Q: The target is RNA polymerase subunit sigma-24 from Planctomycetota, possibly a single domain of it: MKVARERDRRAWMSDIVDRYEGPLVRYAARITGDLHLAGDVVQETFLRLCRKEERDEEDHIAEWLFTVCRNRAIDALRRGKYRRSLNGAEPPETAVSSPDTIGKREEEDRMVKELEQLPKPQQEVLRLKFQEGLSYREIGRITGNSVTNVGFLIHTGLKRLRERLAGADLTPST

The starting design is a 64-residue minibinder: PPGYTEEEALGLLLAAVYRGTPEEAREAYRAYIRFFRGEITLEELAAEAQRVLEANPEYRFLFR

The two are predicted to dock like this:
């Protein structure tokens, strides 16, 4: 009885880690600007999940994980900046500089660059919606926004993206 | 048939930009721009979005 429940719990935890580790790391990295720090944040997030004794939150697991991750990432960023300031050390200039991918197109790079030019709140909700697949309601709870404001941020972000890309040259298509 | 609203079609294509292969992202980007410029109709945009969803069934998350 207890062994069967513990085995089921372990399998469930393994599935959750497999599904959410990547998404949480990329989300935390956007907040912290540092993959090392993002990895630490996500590890802490899963440790907090392990310490949950209650199992009735299964229907809200994504919302819970992203909320905890967001809060930990903000705290970690703030503490990291404070600690570096006290030590006088320069933070490393590691915005993630992904190695150039063979075959990467200028069009794709332009889209990503335009997305990165949006105001941060718009970038966050667009990623949570379209990259991570969260609902407006979940995004509102994660970010502390009303559902109406989430919708406004998404609409405004798409409109601004349209405006910036409207002059883009789609060359050559023939 | 009315497969998608404009927002749904644009959302699927944006998901392809974020999550797709480089080729998928490039095709989604082109459809996005051509629609903004009035070079393709909503029906044509929806057809591209349908192809994206068929290739990536997990993107159904956008509709929940």
């Amino acid at each position: 009885m207890k062994v069967a429940r513990e085995r089921d719990r372990r399998a469930w935890m393994s599935d959750i880690v497999d599904r959410y580790e990547g998404p949480l790391v990329r989300y935390a990295a956007r907040i912290t600007g540092d993959l090392h720090l993002a990895g630490d944040v996500v590890q802490e997030t899963f440790l907090r999940l392990c310490r949950k004794e209650e199992r009735d939150e299964e229907d809200h697991i994504a919302e819970w994980l992203f909320t905890v991750c967001r809060n930990r990432a903000i705290d970690a960023l703030r503490r990291g900046k404070y600690r570096r300031s006290l030590n006088g050390a320069e933070p490393p200039e590691t915005a993630v500089s992904s190695p150039d991918t063979i075959g990467k197109r200028e069009e794709e790079d332009r889209m990503v660059k335009e997305l990165e030019q949006l105001p941060k709140p718009q970038q966050e909700v667009l990623r949570l919606k379209f990259q991570e697949g969260l609902s407006y309601r979940e995004i509102g709870r994660i970010t502390g926004n009303s559902v109406t404001n989430v919708g406004f941020l998404i609409h405004t972000g798409l409109k601004r993206l349209r405006e910036r890309l409207a002059g883009a040259d789609l060359t050559p298509s023939t | 048939p009315p497969g998608y609203t404009e927002e749904e079609a644009l959302g699927l294509l944006l998901a392809a930009v974020y999550r797709g292969t480089p080729e998928e992202a490039r095709e989604a980007y082109r459809a996005y721009i051509r629609f903004f410029r009035g070079e393709i109709t909503l029906e044509e945009l929806a057809a591209e979005a349908q192809r994206v969803l068929e290739a990536n069934p997990e993107y159904r998350f956008l509709f929940r």

Where do the two meet?

A: The structures and binding outcomes here are computed predictions, not measurements. The binder's first helix lies against target M111, L115, F130 and Q131. Its second helix meets a charged stretch around target R105 and E108 and extends to L165, while its tail reaches target G133 and E138.

Q: How does the change V17->E in the binder fare?

A: V17, in the first helix, rests against target M111. The variant ranks worse, and no reliable pose emerges. A charged carboxylate is probably a poor substitute for valine beside the nonpolar methionine, and valine stays.

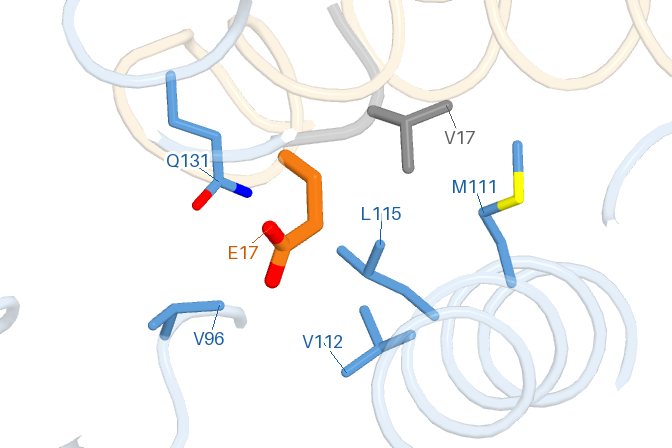
V17->E, with the old side chain in gray, the new one in orange, and target residues including M111, V112 and L115 in blue. The close-ups each come from a single predicted structure, whose polar contacts are dashed; the discussion ignores those that don't recur across predictions.

Q: What about A25->V?

A: A25, in the second helix, touches target E108. The ranking is about the same. Valine keeps that contact while small contacts come and go elsewhere, so the extra bulk seems to add little. The change is not kept.

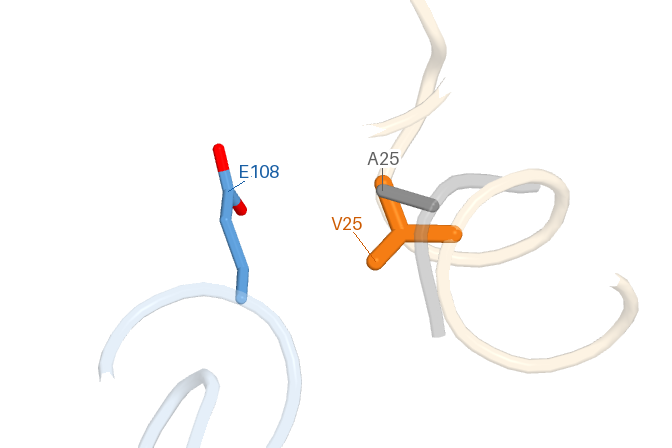
A25->V beside target E108.

Q: And A25->G?

A: This removes the methyl group that meets target E108. Again the ranking hardly moves. Glycine has no lasting contact with the target, which suggests that alanine's contributes little. Alanine remains.

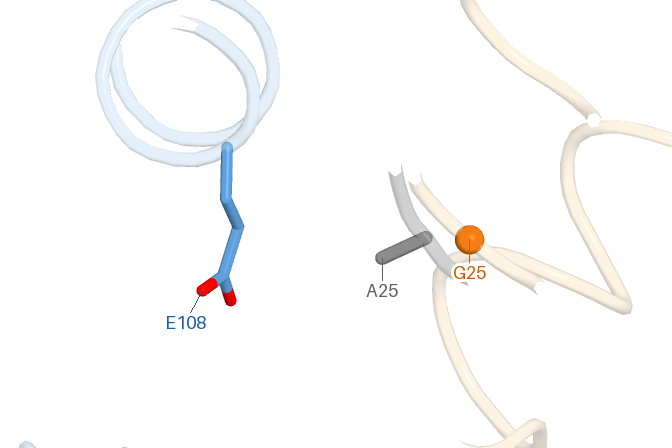
A25->G beside target E108.

Q: What does P22->Q do?

A: P22, early in the second helix, only grazes target R105 and E108. The variant ranks about level with the working design and is set aside. Glutamine merely brushes E108, so the position is probably too peripheral to matter much.

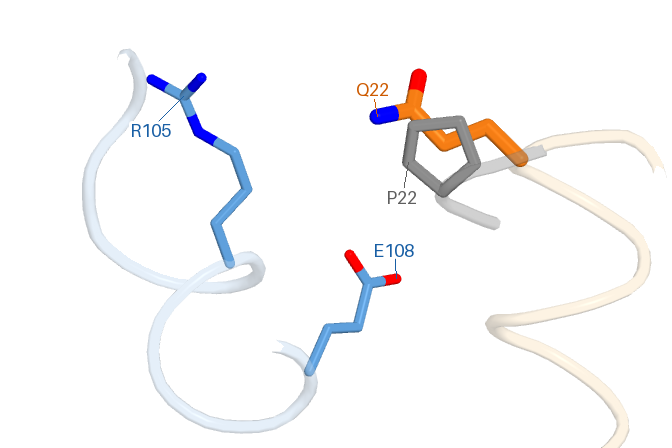
P22->Q with target R105 and E108.

Q: How about R34->I?

A: R34, in the second helix, has no persistent contact with the target. This variant ranks better and becomes the working design. Isoleucine makes no steady contact either, although binder F36 now leans on target L165. The benefit may be indirect, perhaps through how the helix sits.

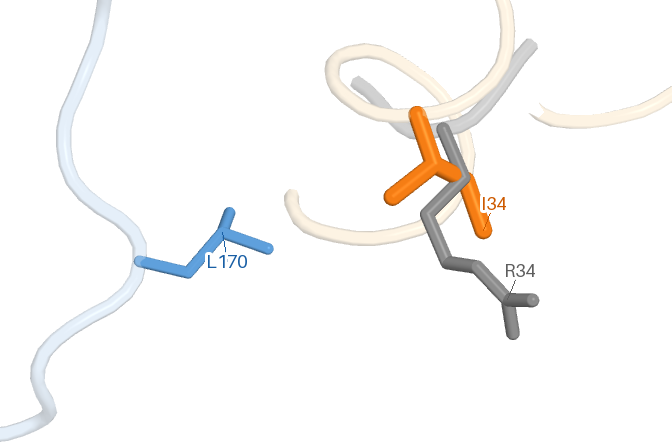
R34->I with target L170.

Q: What if that position then changes by I34->M?

A: I34 is not engaging the target directly. With methionine the design ranks worse, so isoleucine stays. Methionine also lacks a steady partner, while binder L14 picks up target M111 and binder Y32 picks up target L165. These contacts do not explain the drop.

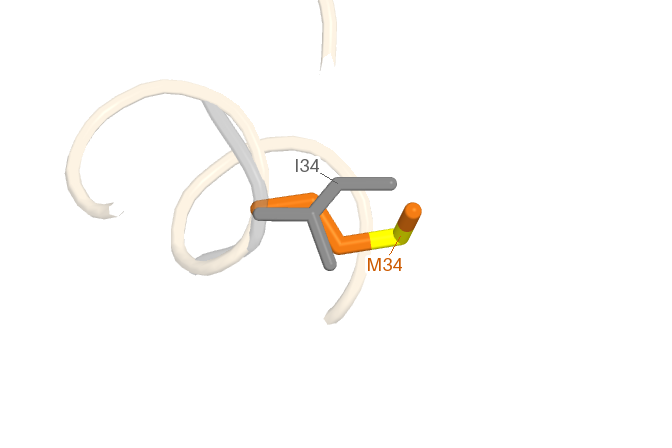
I34->M, with the old binder laid onto the new pose and no target residue close enough to draw.

Q: What happens with Y18->Q?

A: Y18, in the first helix, nestles among target L115, R127, F130 and Q131. The variant ranks far worse and cannot be placed on the target with confidence. Glutamine is smaller and more polar, and probably cannot replace the broad ring surface that spans this patch. Tyrosine is retained.

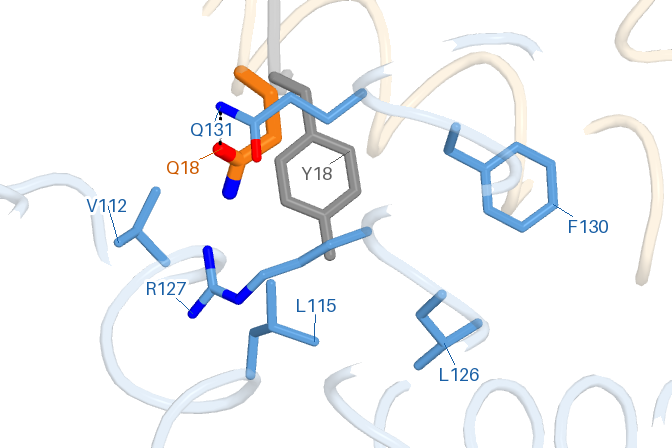
Y18->Q among target L115, R127, F130 and Q131.

Q: And I33->E?

A: In the working design, I33 on the second helix lightly brushes target L165. Glutamate ranks worse and is dropped. It holds no steady contact, though binder Y29 now reaches L165. A charge probably suits this leucine's surroundings less well than a hydrocarbon does.

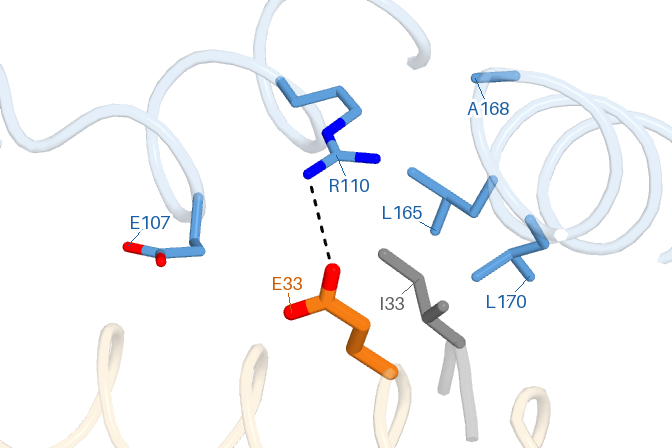
I33->E with target E107, R110 and L165.

Q: How does R26->Y compare?

A: Binder R26, in the second helix, currently lies against target K104. The change ranks worse, so arginine remains. Tyrosine settles against target R105 and E107 instead. A rigid ring may fit this charged surface poorly, although the contacts give no clear cause.

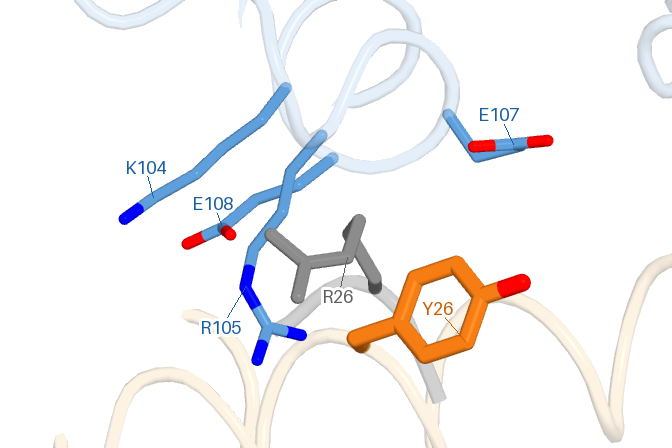
R26->Y with target K104, R105, E107 and E108.

Q: What about R30->W?

A: R30, a turn further along, has no stable target partner at this stage. The variant ranks worse and is not kept. Tryptophan does reach target P172, but that contact may not compensate for placing a large hydrophobic ring at the edge of the interface.

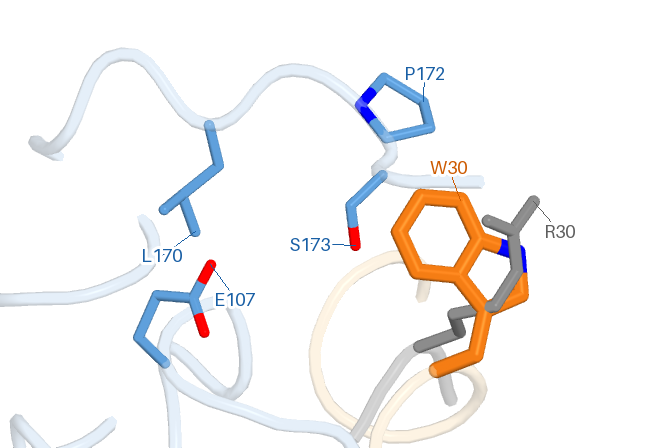
R30->W with target E107, L170 and P172.

Q: What does Y29->A do?

A: Y29, in the second helix, presses against target E107 and M111. Alanine ranks far better and joins the working design. It still touches M111, while binder R26 gains target R105, and binder Y32 takes over from F36 against target L165. The tyrosine was probably too bulky, and removing its ring may let the helix seat more comfortably.

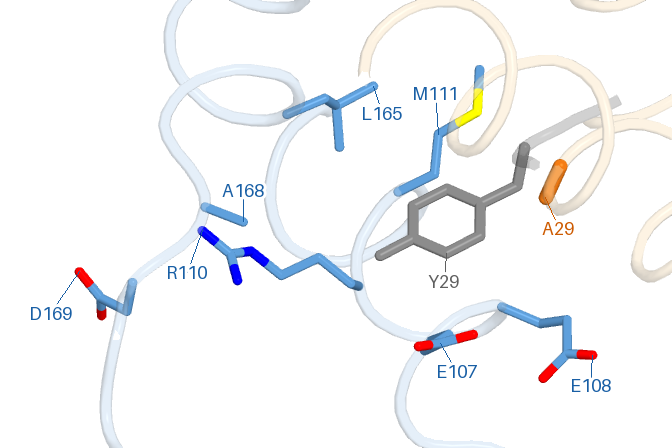
Y29->A with target E107, M111 and L165.

Q: And Y32->M?

A: Y32, on the same helix, now contacts target M111, L161 and L165. The design ranks better with methionine, which is carried forward. M32 keeps only M111, but binder F36 gains L161 and L165, and binder E7 forms a hydrogen bond to target H155. A flexible nonpolar chain plausibly leaves the phenylalanine room to reach the leucines.

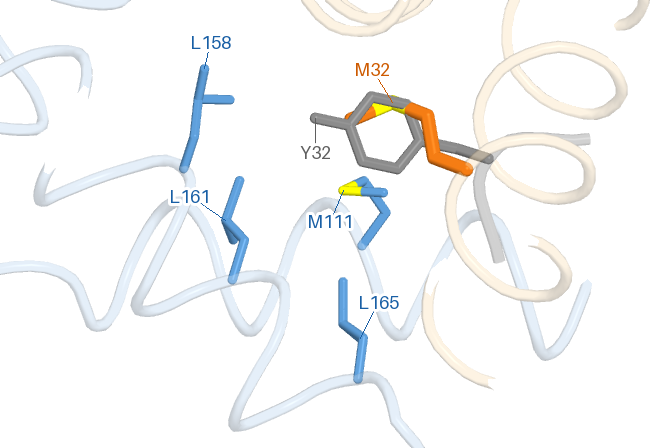
Y32->M with target M111, L158, L161 and L165.

Q: How does R19->H fare?

A: R19, in the first helix, lies against target Q131 and hydrogen-bonds to its backbone. Histidine ranks worse, so arginine stays. Both local interactions survive, but binder R30 loses a salt bridge it now makes with target E107, and binder R37 loses a hydrogen bond to the backbone of target L165. The shorter side chain may shift the binder at a cost to those distant contacts.

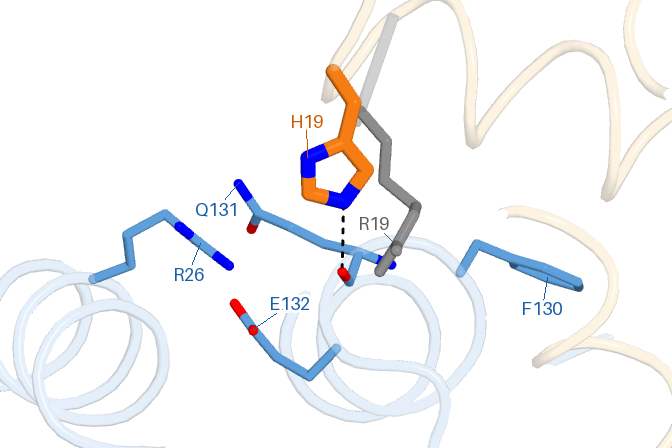
R19->H with target F130, Q131 and E132.

Q: What about R26->N?

A: Binder R26 now touches target R105 and E108, with its positive charge close to that of R105. The ranking is essentially unchanged. Asparagine still touches R105 and hydrogen-bonds to the backbone of target K104, E107 and E108, but the salt bridges of binder R30 and R64 disappear. Gains and losses may cancel, and the change is not kept.

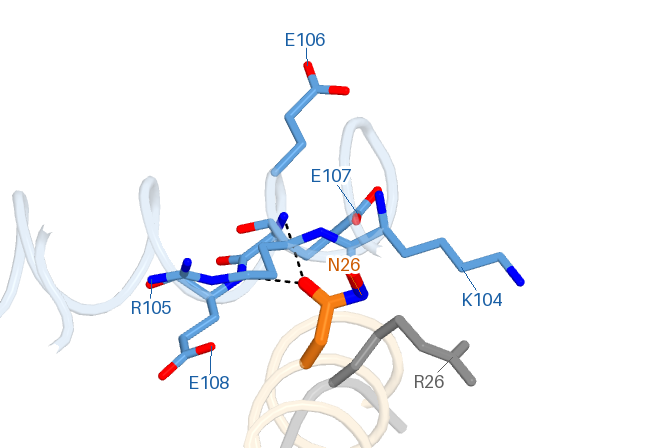
R26->N with target K104, R105, E107 and E108.

Q: What happens with I33->F?

A: I33 now sits against target E107 and L165. This variant ranks worse, leaving isoleucine in place. Phenylalanine touches the same residues, but binder V17 loses target M111, and binder R37 loses target L165 and A166. The larger ring probably nudges other parts of the binder away.

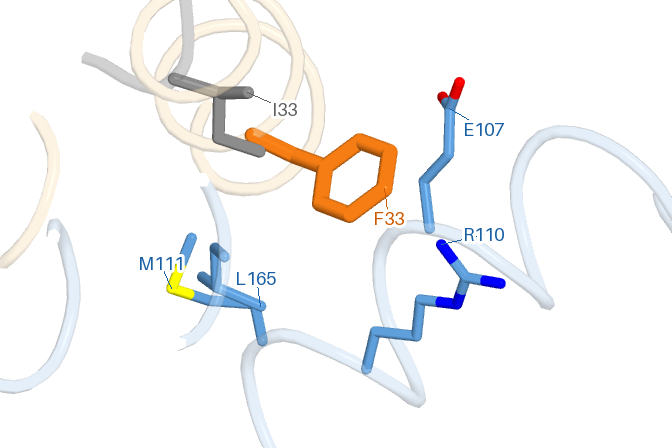
I33->F with target E107, M111 and L165.

Q: And R64->Q?

A: R64, in the binder's terminal loop, forms a salt bridge with target E138 and a hydrogen bond to the backbone of target G133. The two designs rank about equally. Glutamine holds neither interaction, and nearby tail contacts loosen, suggesting that these bonds contribute little. Arginine stays.

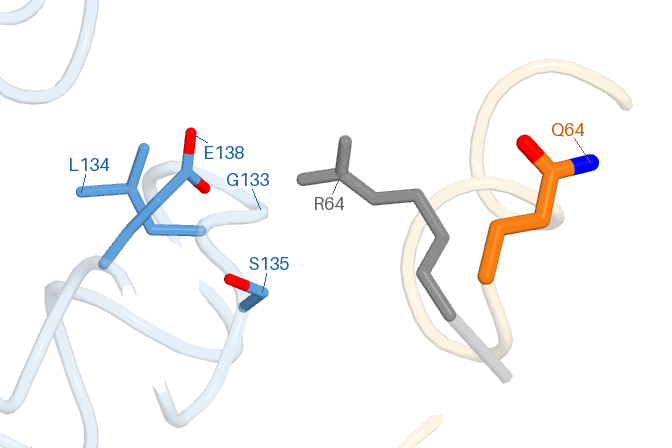
R64->Q with target G133, S135 and E138.

Q: How about A25->K?

A: A25 still rests on target E108. Lysine makes no real difference to the ranking and is not adopted. It touches E108 without forming a salt bridge, and binder R37 and R64 lose polar contacts. Simply placing an opposite charge nearby seems to bring no net benefit.

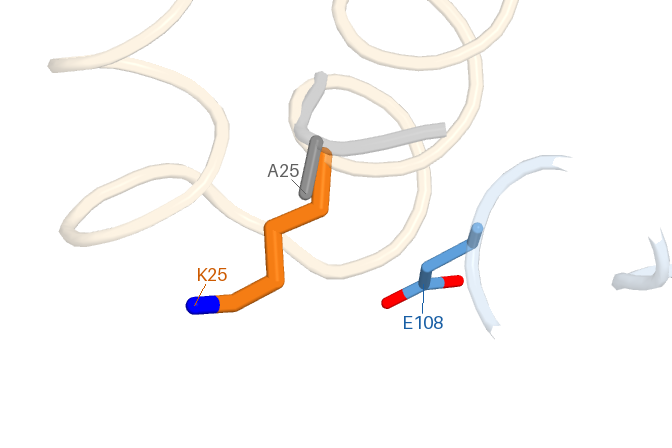
A25->K beside target E108.

Q: What does E7->K do?

A: E7, in the first helix, hydrogen-bonds to target H155 and touches target L158. The ranking holds roughly steady, and glutamate remains. Lysine bonds to target Y136 instead, so one polar contact apparently substitutes for another despite the reversed charge.

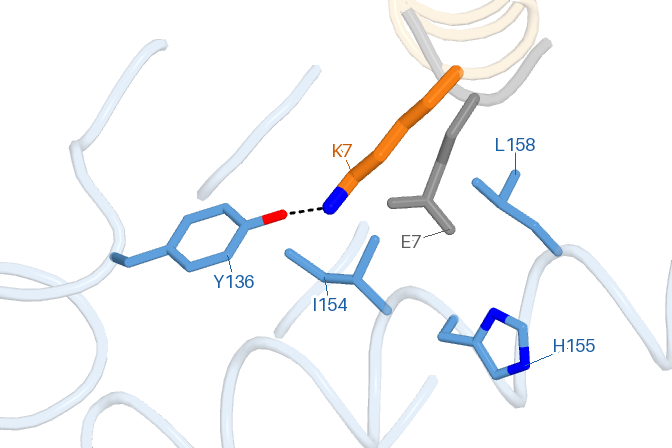
E7->K with target Y136, H155 and L158.

Q: Which design ranks best overall?

A: The one carrying R34->I, Y29->A and Y32->M, which ranks far better than the start and has a confidently predicted interface: PPGYTEEEALGLLLAAVYRGTPEEAREAARAMIIFFRGEITLEELAAEAQRVLEANPEYRFLFR

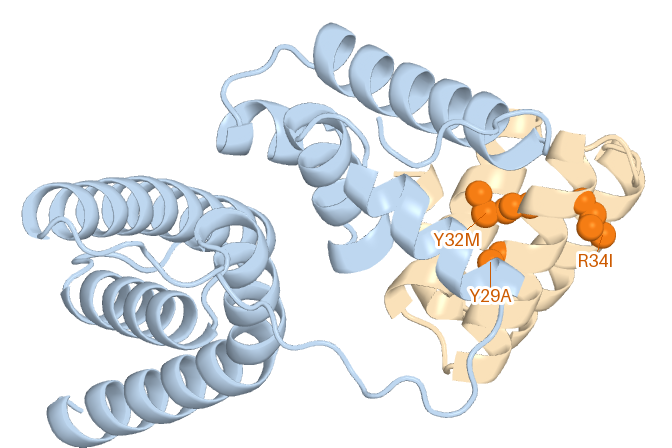
The whole final complex, with the target in pale blue, the binder in pale orange, and side chains that differ from the start as orange spheres.

Q: So what does this target want from a binder?

A: The predictions favor a well-fitted, largely nonpolar core. On the binder's first helix, that means the Y18 ring against target L115 and F130, and V17 against target M111. On the second, they favor small alanine at 29, flexible methionine at 32 and isoleucine at 33, with F36 reaching target L161 and L165. Isoleucine is also preferred at 34, apparently indirectly.

Around that core, arginine ranks above histidine at 19, tyrosine at 26 and tryptophan at 30. Positions 7, 22, 25 and 64 tolerate the changes tried, as does 26 with asparagine. The predictions argue against negative charge at 17 or 33, against bulky rings at 29, 32 or 33, and strongly against trading the ring at 18 for a small polar side chain.